# Designing a Minibinder Against DsrE

A binder for this site on the sulfur reduction protein DsrE had to cover nonpolar side chains without stranding the hydroxyls, amides and charges around them. Burying a greasy surface is generally favorable, but a polar group that loses its water needs another partner.

Target sequence: MPTNGSLQPVILHASDDGSDVERGLRLGKSIESNQQCSDSVFLVINHTAITAAPSIHREDIPAGVGVYACATALSTHKIAQESLDPAIHVVPSGIVFIAEQQRNQAFYIRL

Starting binder, 70 residues: MNIESMEEILRYFEEVLRRKGVPGNFLINLDDSIFDEEDMRLLKDYVEKEFEDEEIREAFRLFYDFWRRR

In silico complex, binder last:
């Protein structure tokens, strides 16, 4: 089966609470297992779901899944960026990161 | 403008993007009311920087102004 460089990223957007984040990690693992290729799933966490970010550790993140925490949401909820596991990427704004990936034709799933 | 809902404004913005050849799924996350003002300001800056087309900018500005008044 051809795997090509046009495989589109999948954005999983967790915005409401920690159950969205847990579901995103589980779904991301499933997506990556079916593709069997490089990192192409981005779990973006913003708004009130950001309160689950401190509970995410490197061992919780499936291979092929990138976890992206919104700096704006972290600030609003008074979560220090440096308190997060280093495996978590912090972006200036989760919505801007999503828009960037959607412009590159990423599939978007709101959890 | 006779736009009365977030859905109507987003559909208008999507139509403008489509006419200009921009990929069509860009708008899905914009109908979500859970964004705060700093996120929307950063998104506005992004749109103005990355789309040097005035019609796209104006369509997004209409959305941004409607969102802020809610």
């Amino acid at each position: 089966m051809p795997t090509n460089g046009s495989l589109q990223p999948v954005i999983l957007h967790a915005s409401d609470d920690g159950s969205d984040v847990e579901r995103g990690l589980r779904l991301g693992k499933s997506i990556e297992s079916n593709q069997q290729c490089s990192d192409s799933v981005f779990l973006v966490i913003n708004h009130t779901a950001i309160t689950a970010a401190p509970s995410i550790h490197r061992e919780d993140i499936p291979a092929g899944v990138g976890v992206y925490a919104c700096a704006t949401a972290l600030s609003t909820h008074k979560i220090a960026q440096e308190s997060l596991d280093p495996a978590i990427h912090v972006v200036p704004s989760g919505i801007v990161f999503i828009a960037e990936q959607q412009r590159n034709q990423a599939f978007y799933i709101r959890l | 403008m006779n736009i009365e809902s977030m859905e109507e404004i987003l559909r208008y913005f999507e139509e403008v993007l489509r006419r200009k050849g921009v990929p069509g799924n860009f708008l899905i996350n914009l109908d979500d009311s859970i964004f705060d003002e700093e996120d929307m300001r950063l998104l506005k800056d992004y749109v103005e920087k990355e789309f040097e087309d005035e019609e796209i900018r104006e369509a997004f500005r209409l959305f941004y102004d409607f969102w802020r008044r809610r």

In the starting model, the binder's second helix lay against target Ile95, Val96 and Ala99, between Thr72 and Ser93 at one end and Arg103 at the other. A long binder loop reached target His47, Gln102, Tyr108 and Arg110.

At each step a script edited the best design so far, called the current lead. All structures and binding effects here, however plausible, were computed rather than measured.

## The long loop and the rim of the site

Step 1 combined Phe26Leu and Phe51Gln, removing rings that had rested on target Ala99 and Arg103, respectively. The variant was predicted to lose affinity and was set aside. It could not be placed reliably on the target. Lost nonpolar surface may have been responsible, but neither edit was tested alone.

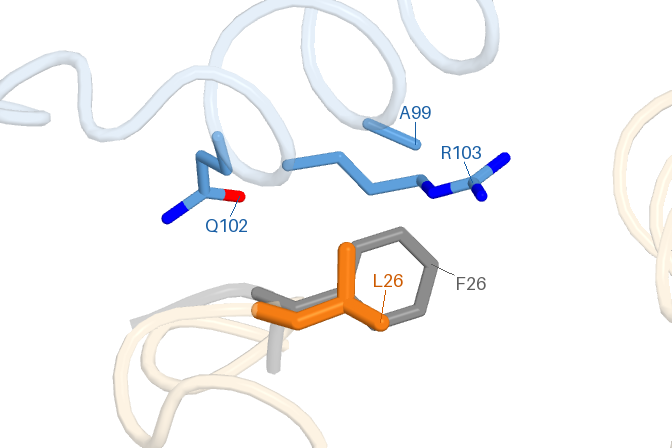
Phe26Leu near target Ala99, Gln102 and Arg103, with the old side chain in gray, the new one in orange and target residues in blue. Throughout, dashed lines are the polar contacts of just the one model drawn; some don't hold up in repeat predictions, and the text doesn't count them.

Step 2 made Phe35Ile and Asp36Glu. Binder Phe35 had leaned on target Ile95, while Asp36 had grazed target Thr72 and Thr76. Relative to the current lead, predicted binding improved, and both edits were kept. Ile35 had no lasting partner and Glu36 only brushed target His47, so the contacts did not explain the gain.

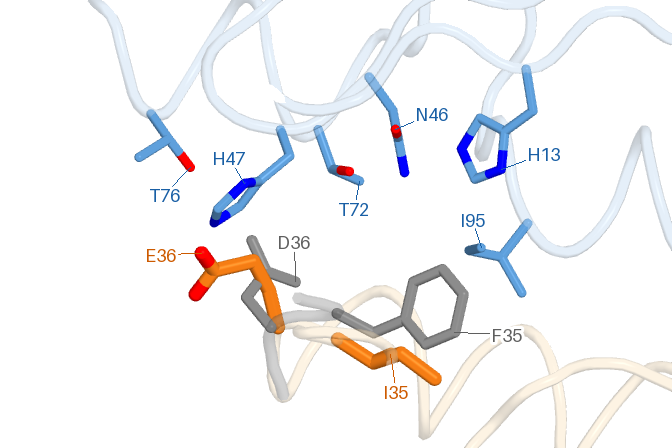
Phe35Ile and Asp36Glu near target His47, Thr72, Thr76 and Ile95.

Step 3 introduced Leu27Met, Ile28Met, Glu50Asp and Phe51Gly. Binder Leu27 had made a backbone hydrogen bond to target Gln102, and Ile28 had skimmed target Ile95, Ala99 and Gln102. Glu50 and Phe51 had both met target Arg103, the former in a salt bridge. The binder bearing these edits was modelled to engage the target far less tightly than the current lead and was discarded. No dependable pose emerged, possibly because shortening the acid and deleting the ring disturbed two partners of Arg103 at once.

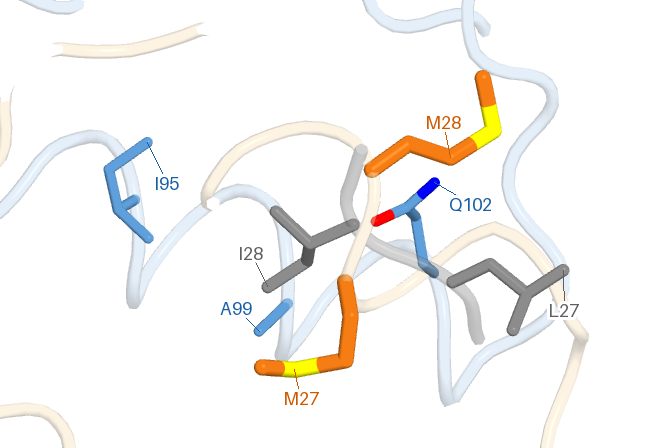
Ile28Met and Leu27Met beside target Ile95, Ala99 and Gln102.

## The start of the second helix

Step 4 paired Glu38Asp with Asp39Ala. Binder Glu38 had lain against target Thr72, and Asp39 had hydrogen-bonded to target Thr72 and Ser93. The change seemed to hurt predicted binding and was dropped. The bound arrangement was uncertain, but an alanine side chain cannot accept hydrogen bonds from those hydroxyls, which offered one explanation.

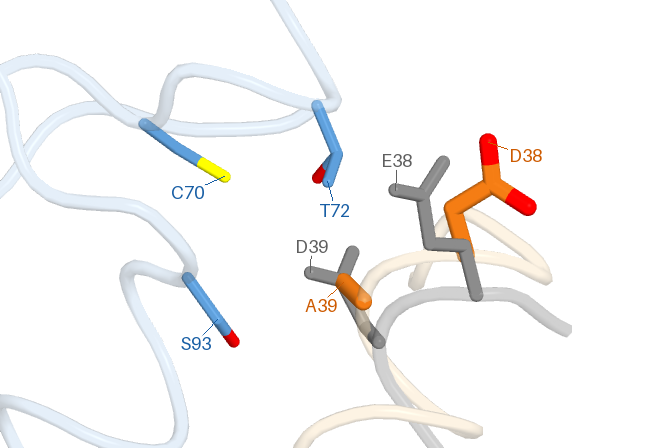
Asp39Ala and Glu38Asp with target Cys70, Thr72 and Ser93.

Step 5 changed that same partner of target Thr72 and Ser93 on its own, through Asp39Gln. This variant lost affinity in the prediction, so Asp39 stayed. No trustworthy new contacts could be read. Glutamine can still form hydrogen bonds, which suggested that aspartate's charge, its shorter reach or both mattered.

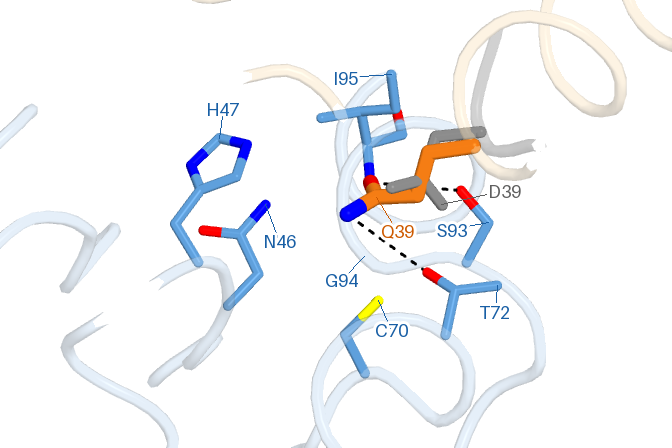
Asp39Gln among target Thr72, Ser93, Gly94 and Ile95.

## The loop and helix along the nonpolar patch

Step 6 brought Phe26Ile, Ile28Glu, Asn29Ser and Glu50Asn. In the current lead, Phe26 rested on target Gln102 and Arg103, and Glu50 formed a salt bridge with that arginine. Ile28 lightly touched target Ile95, Ala99 and Gln102, as Asn29 did target Arg110. Computed binding improved, and all four edits were carried forward.

Ile26 added target Ala99 to its neighbors, Glu28 hydrogen-bonded to target Gln102 and lay against Tyr108, and Ser29 settled on target Ile98 and Tyr108. Asn50 replaced the salt bridge with hydrogen bonds to the same arginine. Binder Leu30 and Leu42 also picked up target Ile95 and Pro92, respectively. A better-seated loop was a plausible cause, though no single edit could take the credit.

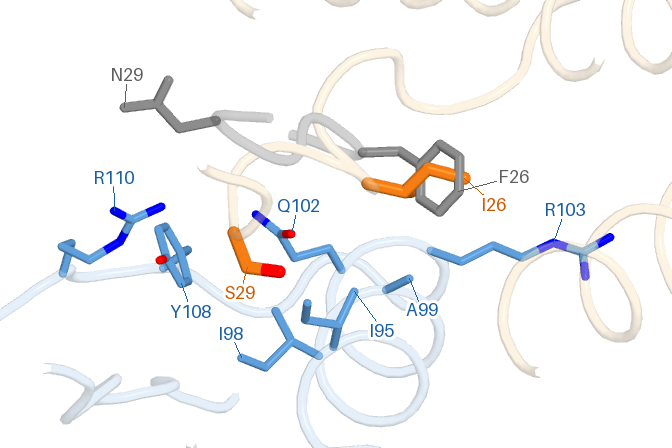
Phe26Ile and Asn29Ser with target Ile98, Ala99, Gln102, Arg103 and Tyr108.

Step 7 made Pro23Leu, Glu36Lys and Leu43Met, at residues that had touched target Arg103, Thr76 and Val96, respectively. The resulting binder was expected to hold the target far less tightly than the current lead and was rejected. Its position on the target was unresolved. A loosened loop, a reversed charge or a more flexible side chain over Val96 could each have contributed.

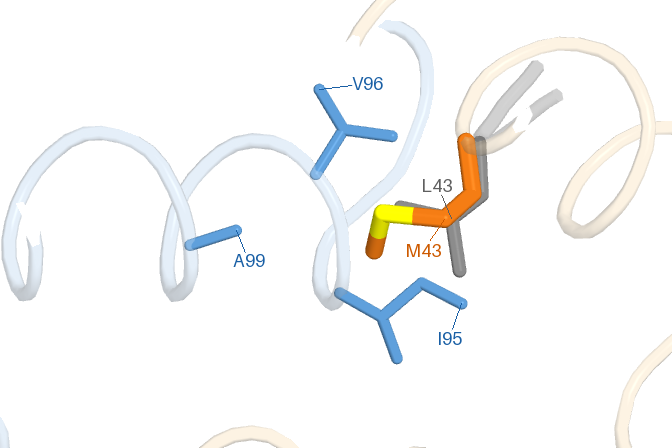
Leu43Met facing target Ile95, Val96 and Ala99.

Step 8 was the single reversion Ser29Asn, where serine had sat against target Ile98 and Tyr108. The change appeared to hurt modelled binding, and Ser29 was retained. Asn29 still reached Tyr108 but no longer Ile98. Binder Glu28 lost its contacts with target Gln102 and Tyr108, and Asn50 lost a hydrogen bond to target Arg103. The small serine probably let the loop lie close enough for its neighbors to engage.

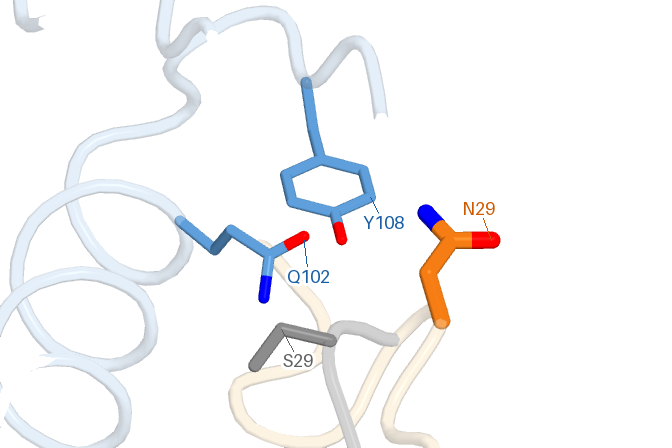
Ser29Asn near target Gln102 and Tyr108, with the old binder laid onto the new pose.

Step 9 made Tyr46Trp in the second helix, where tyrosine had covered target Val96 and Glu100. The variant was predicted to gain affinity and became the current lead. Trp46 kept both contacts and added target Ala99 and Arg103, although binder Ile34 slipped off target His47. The larger ring likely buried more of the target helix, whose charged side chains also have nonpolar stems.

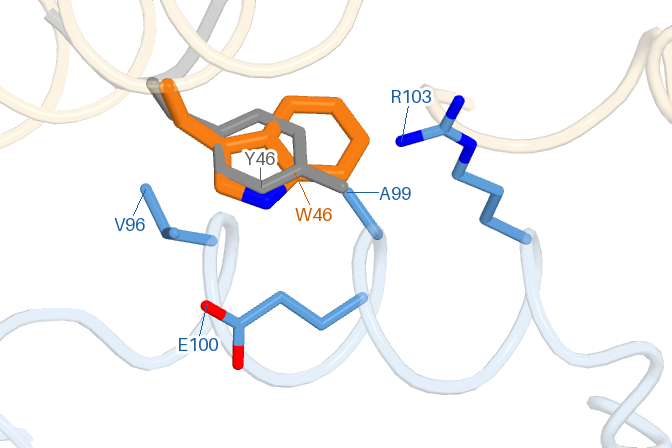
Tyr46Trp against target Val96, Ala99, Glu100 and Arg103.

## The polar borders and the binder's periphery

Step 10 combined Glu28Asp, Ser29Asp, Glu36Asp and Glu38Tyr. Binder Glu28 and Ser29 had shared target Tyr108, with Ser29 also on Ile98, while Glu36 and Glu38 both met target Thr72. Against the current lead, predicted binding deteriorated sharply, and nothing was kept. The complex could not be modelled with confidence. A charge beside target Ile98 may have been costly, but the other edits clouded that reading.

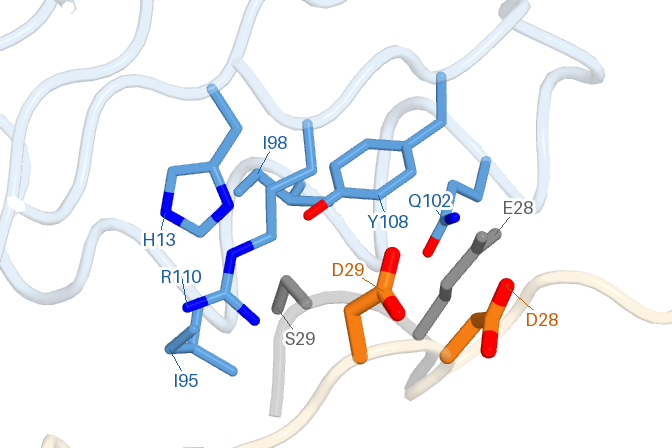
Ser29Asp and Glu28Asp near target Ile98, Gln102, Tyr108 and Arg110.

Step 11 lengthened one acid through Asp39Glu. The aspartate had hydrogen-bonded to target Thr72 and Ser93 and nestled against Thr72 and Ile95. The binder bearing Glu39 was computed to engage less tightly than the current lead, which stood. Glutamate held on to Ser93 and Ile95 but lost Thr72, suggesting that in this setting the extra carbon carried the acid past one partner.

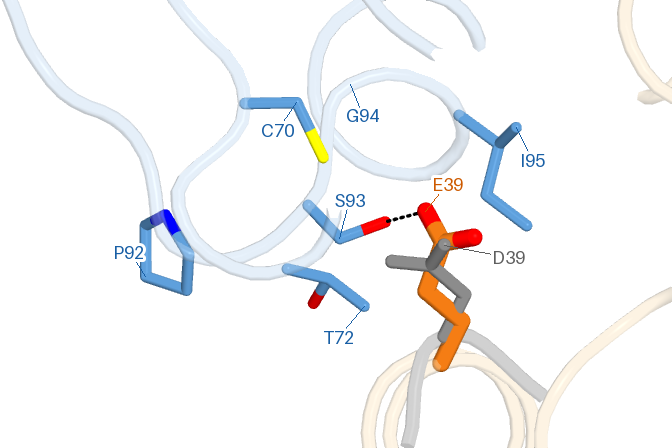
Asp39Glu beside target Thr72, Pro92, Ser93 and Ile95.

Step 12 introduced Ile26Pro, Glu38Leu, Asp39Ser and Trp46Ile. Binder Ile26 and Trp46 had together covered target Val96, Ala99, Glu100, Gln102 and Arg103. Both acids had met target Thr72, and Asp39 also Ser93 and Ile95. These changes seemed to hurt greatly in the prediction and were abandoned. No clear binding mode remained, perhaps because the broad ring and the acid's hydrogen bonds were disturbed together while proline constrained the loop.

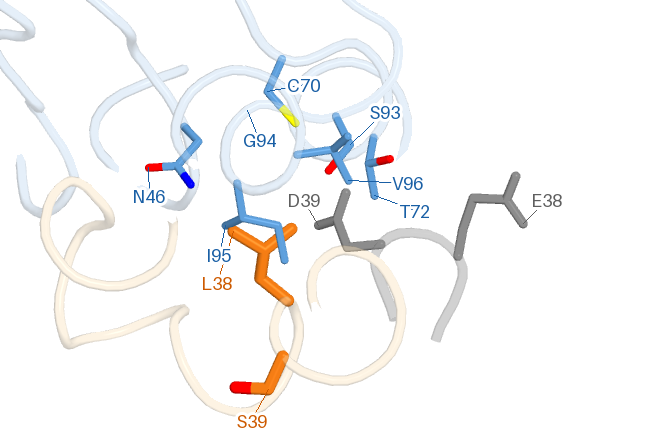
Asp39Ser and Glu38Leu near target Thr72, Ser93 and Ile95, with the variant laid onto the earlier design's pose.

Step 13 made Val22Gly at a loop position with no persistent target contact. The variant gained predicted affinity and was adopted. Glycine had no steady partner either, so the contacts gave no explanation. Its backbone freedom may have eased the turn into the binding loop.

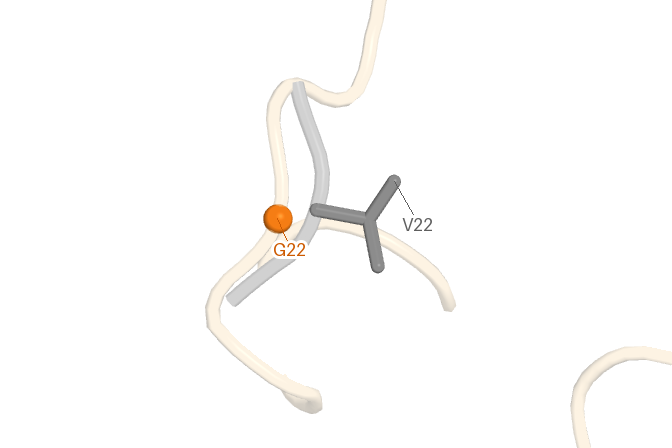
Val22Gly, with no target residue near enough to be drawn.

Step 14 joined Met1Ser to Asp39Glu. Binder Met1 had no regular contact with the target, while Asp39 still engaged target Thr72, Ser93 and Ile95. Modelled binding deteriorated relative to the current lead, and neither edit was kept. Ser1 remained unengaged. Glu39 hydrogen-bonded to Ser93 and the backbone of Ile95, which apparently did not make up for losing Thr72.

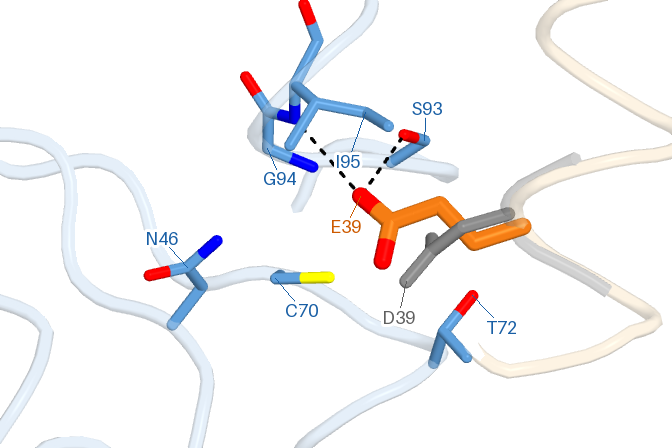
Asp39Glu with target Thr72, Ser93, Gly94 and Ile95.

Step 15 made Ser29Leu, Ile35Asp, Asp39Thr and Leu42Tyr. In the loop, Ser29 had contacted target Ile98 and Tyr108, and Ile35 had grazed target Ile95. In the helix, Asp39 had held target Thr72, Ser93 and Ile95, and Leu42 had covered target Pro92 and Ser93. This binder was predicted to engage far less tightly than the current lead and was discarded. It found no convincing placement. Crowding at position 29 would have fitted the earlier asparagine result, but any of the edits could have contributed.

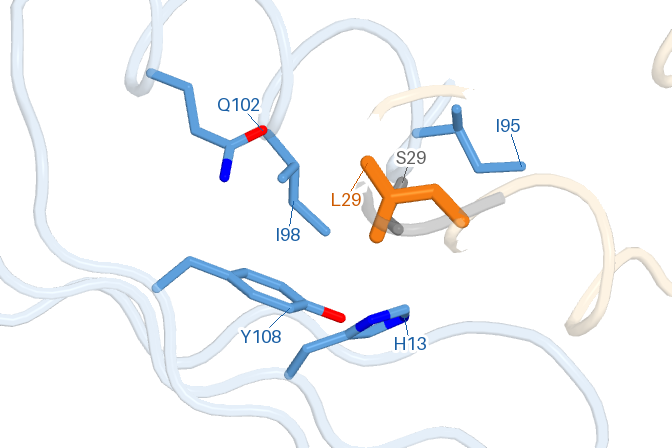
Ser29Leu near target Ile95, Ile98, Gln102 and Tyr108.

Step 16 combined Met6Ala, Ser33Asp and Asp39Glu. Binder Met6, in the first helix, had no stable target contact, Ser33 had brushed target His47 and Arg110, and Asp39 had its same three partners. The change seemed to help predicted binding, and all three edits were kept.

Neither Ala6 nor Asp33 held a steady contact. Glu39 now lay against target Thr72, Ser93 and Ile95, hydrogen-bonding to Ser93 and the backbone of Gly94 and Ile95. Binder Ile34 regained target His47, while Leu30 left target Ile95. Backbone amides at the start of a helix suit a carboxylate well. Because Asp39Glu had fared worse twice before, one or both companion edits probably shifted its fit or outweighed its cost.

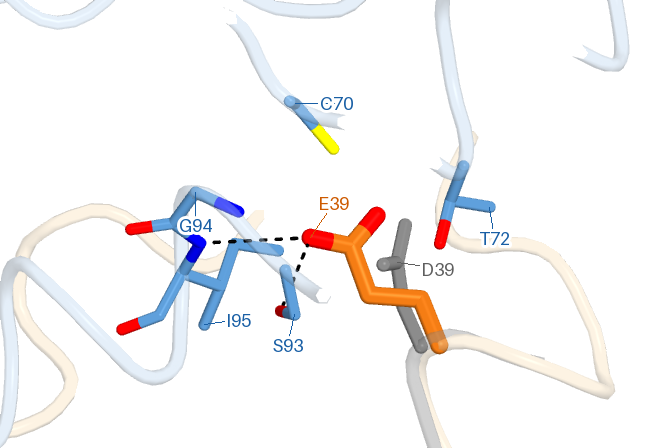
Asp39Glu among target Cys70, Thr72, Ser93, Gly94 and Ile95.

## The whole interface

The design from step 16 was the best overall, predicted to bind far better than the start and with a confidently modelled interface.

Final sequence: MNIESAEEILRYFEEVLRRKGGPGNILESLDDDIIEEEEMRLLKDWVEKNFEDEEIREAFRLFYDFWRRR

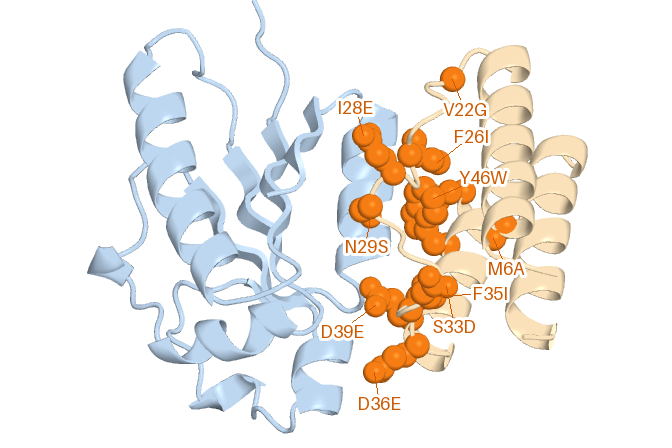
The final complex, with the target in pale blue, the binder in pale orange and side chains that differ from the start as orange spheres.

The predictions favored a broad aromatic ring at binder position 46, spanning target Val96, Ala99, Glu100 and Arg103, and a small serine at 29 against target Ile98 and Tyr108. They also favored an acid at 39 beside target Ser93, with aspartate preferred in the direct comparison and glutamate succeeding only alongside Ala6 and Asp33. Glycine at 22 helped without a steady target contact.

Less directly, the models supported nonpolar side chains at binder positions 26, 42 and 43 over target Ala99, Pro92 and Val96, respectively. Around them, binder Glu28, Glu36 and Asn50 hydrogen-bonded to target Gln102, Thr76 and Arg103, while binder Pro23 and Phe51 lay against that arginine. The predictions argued against larger residues at 29 and neutral ones at 39. They also argued against removing the rings at 46 and 51, although that evidence came only from combined edits.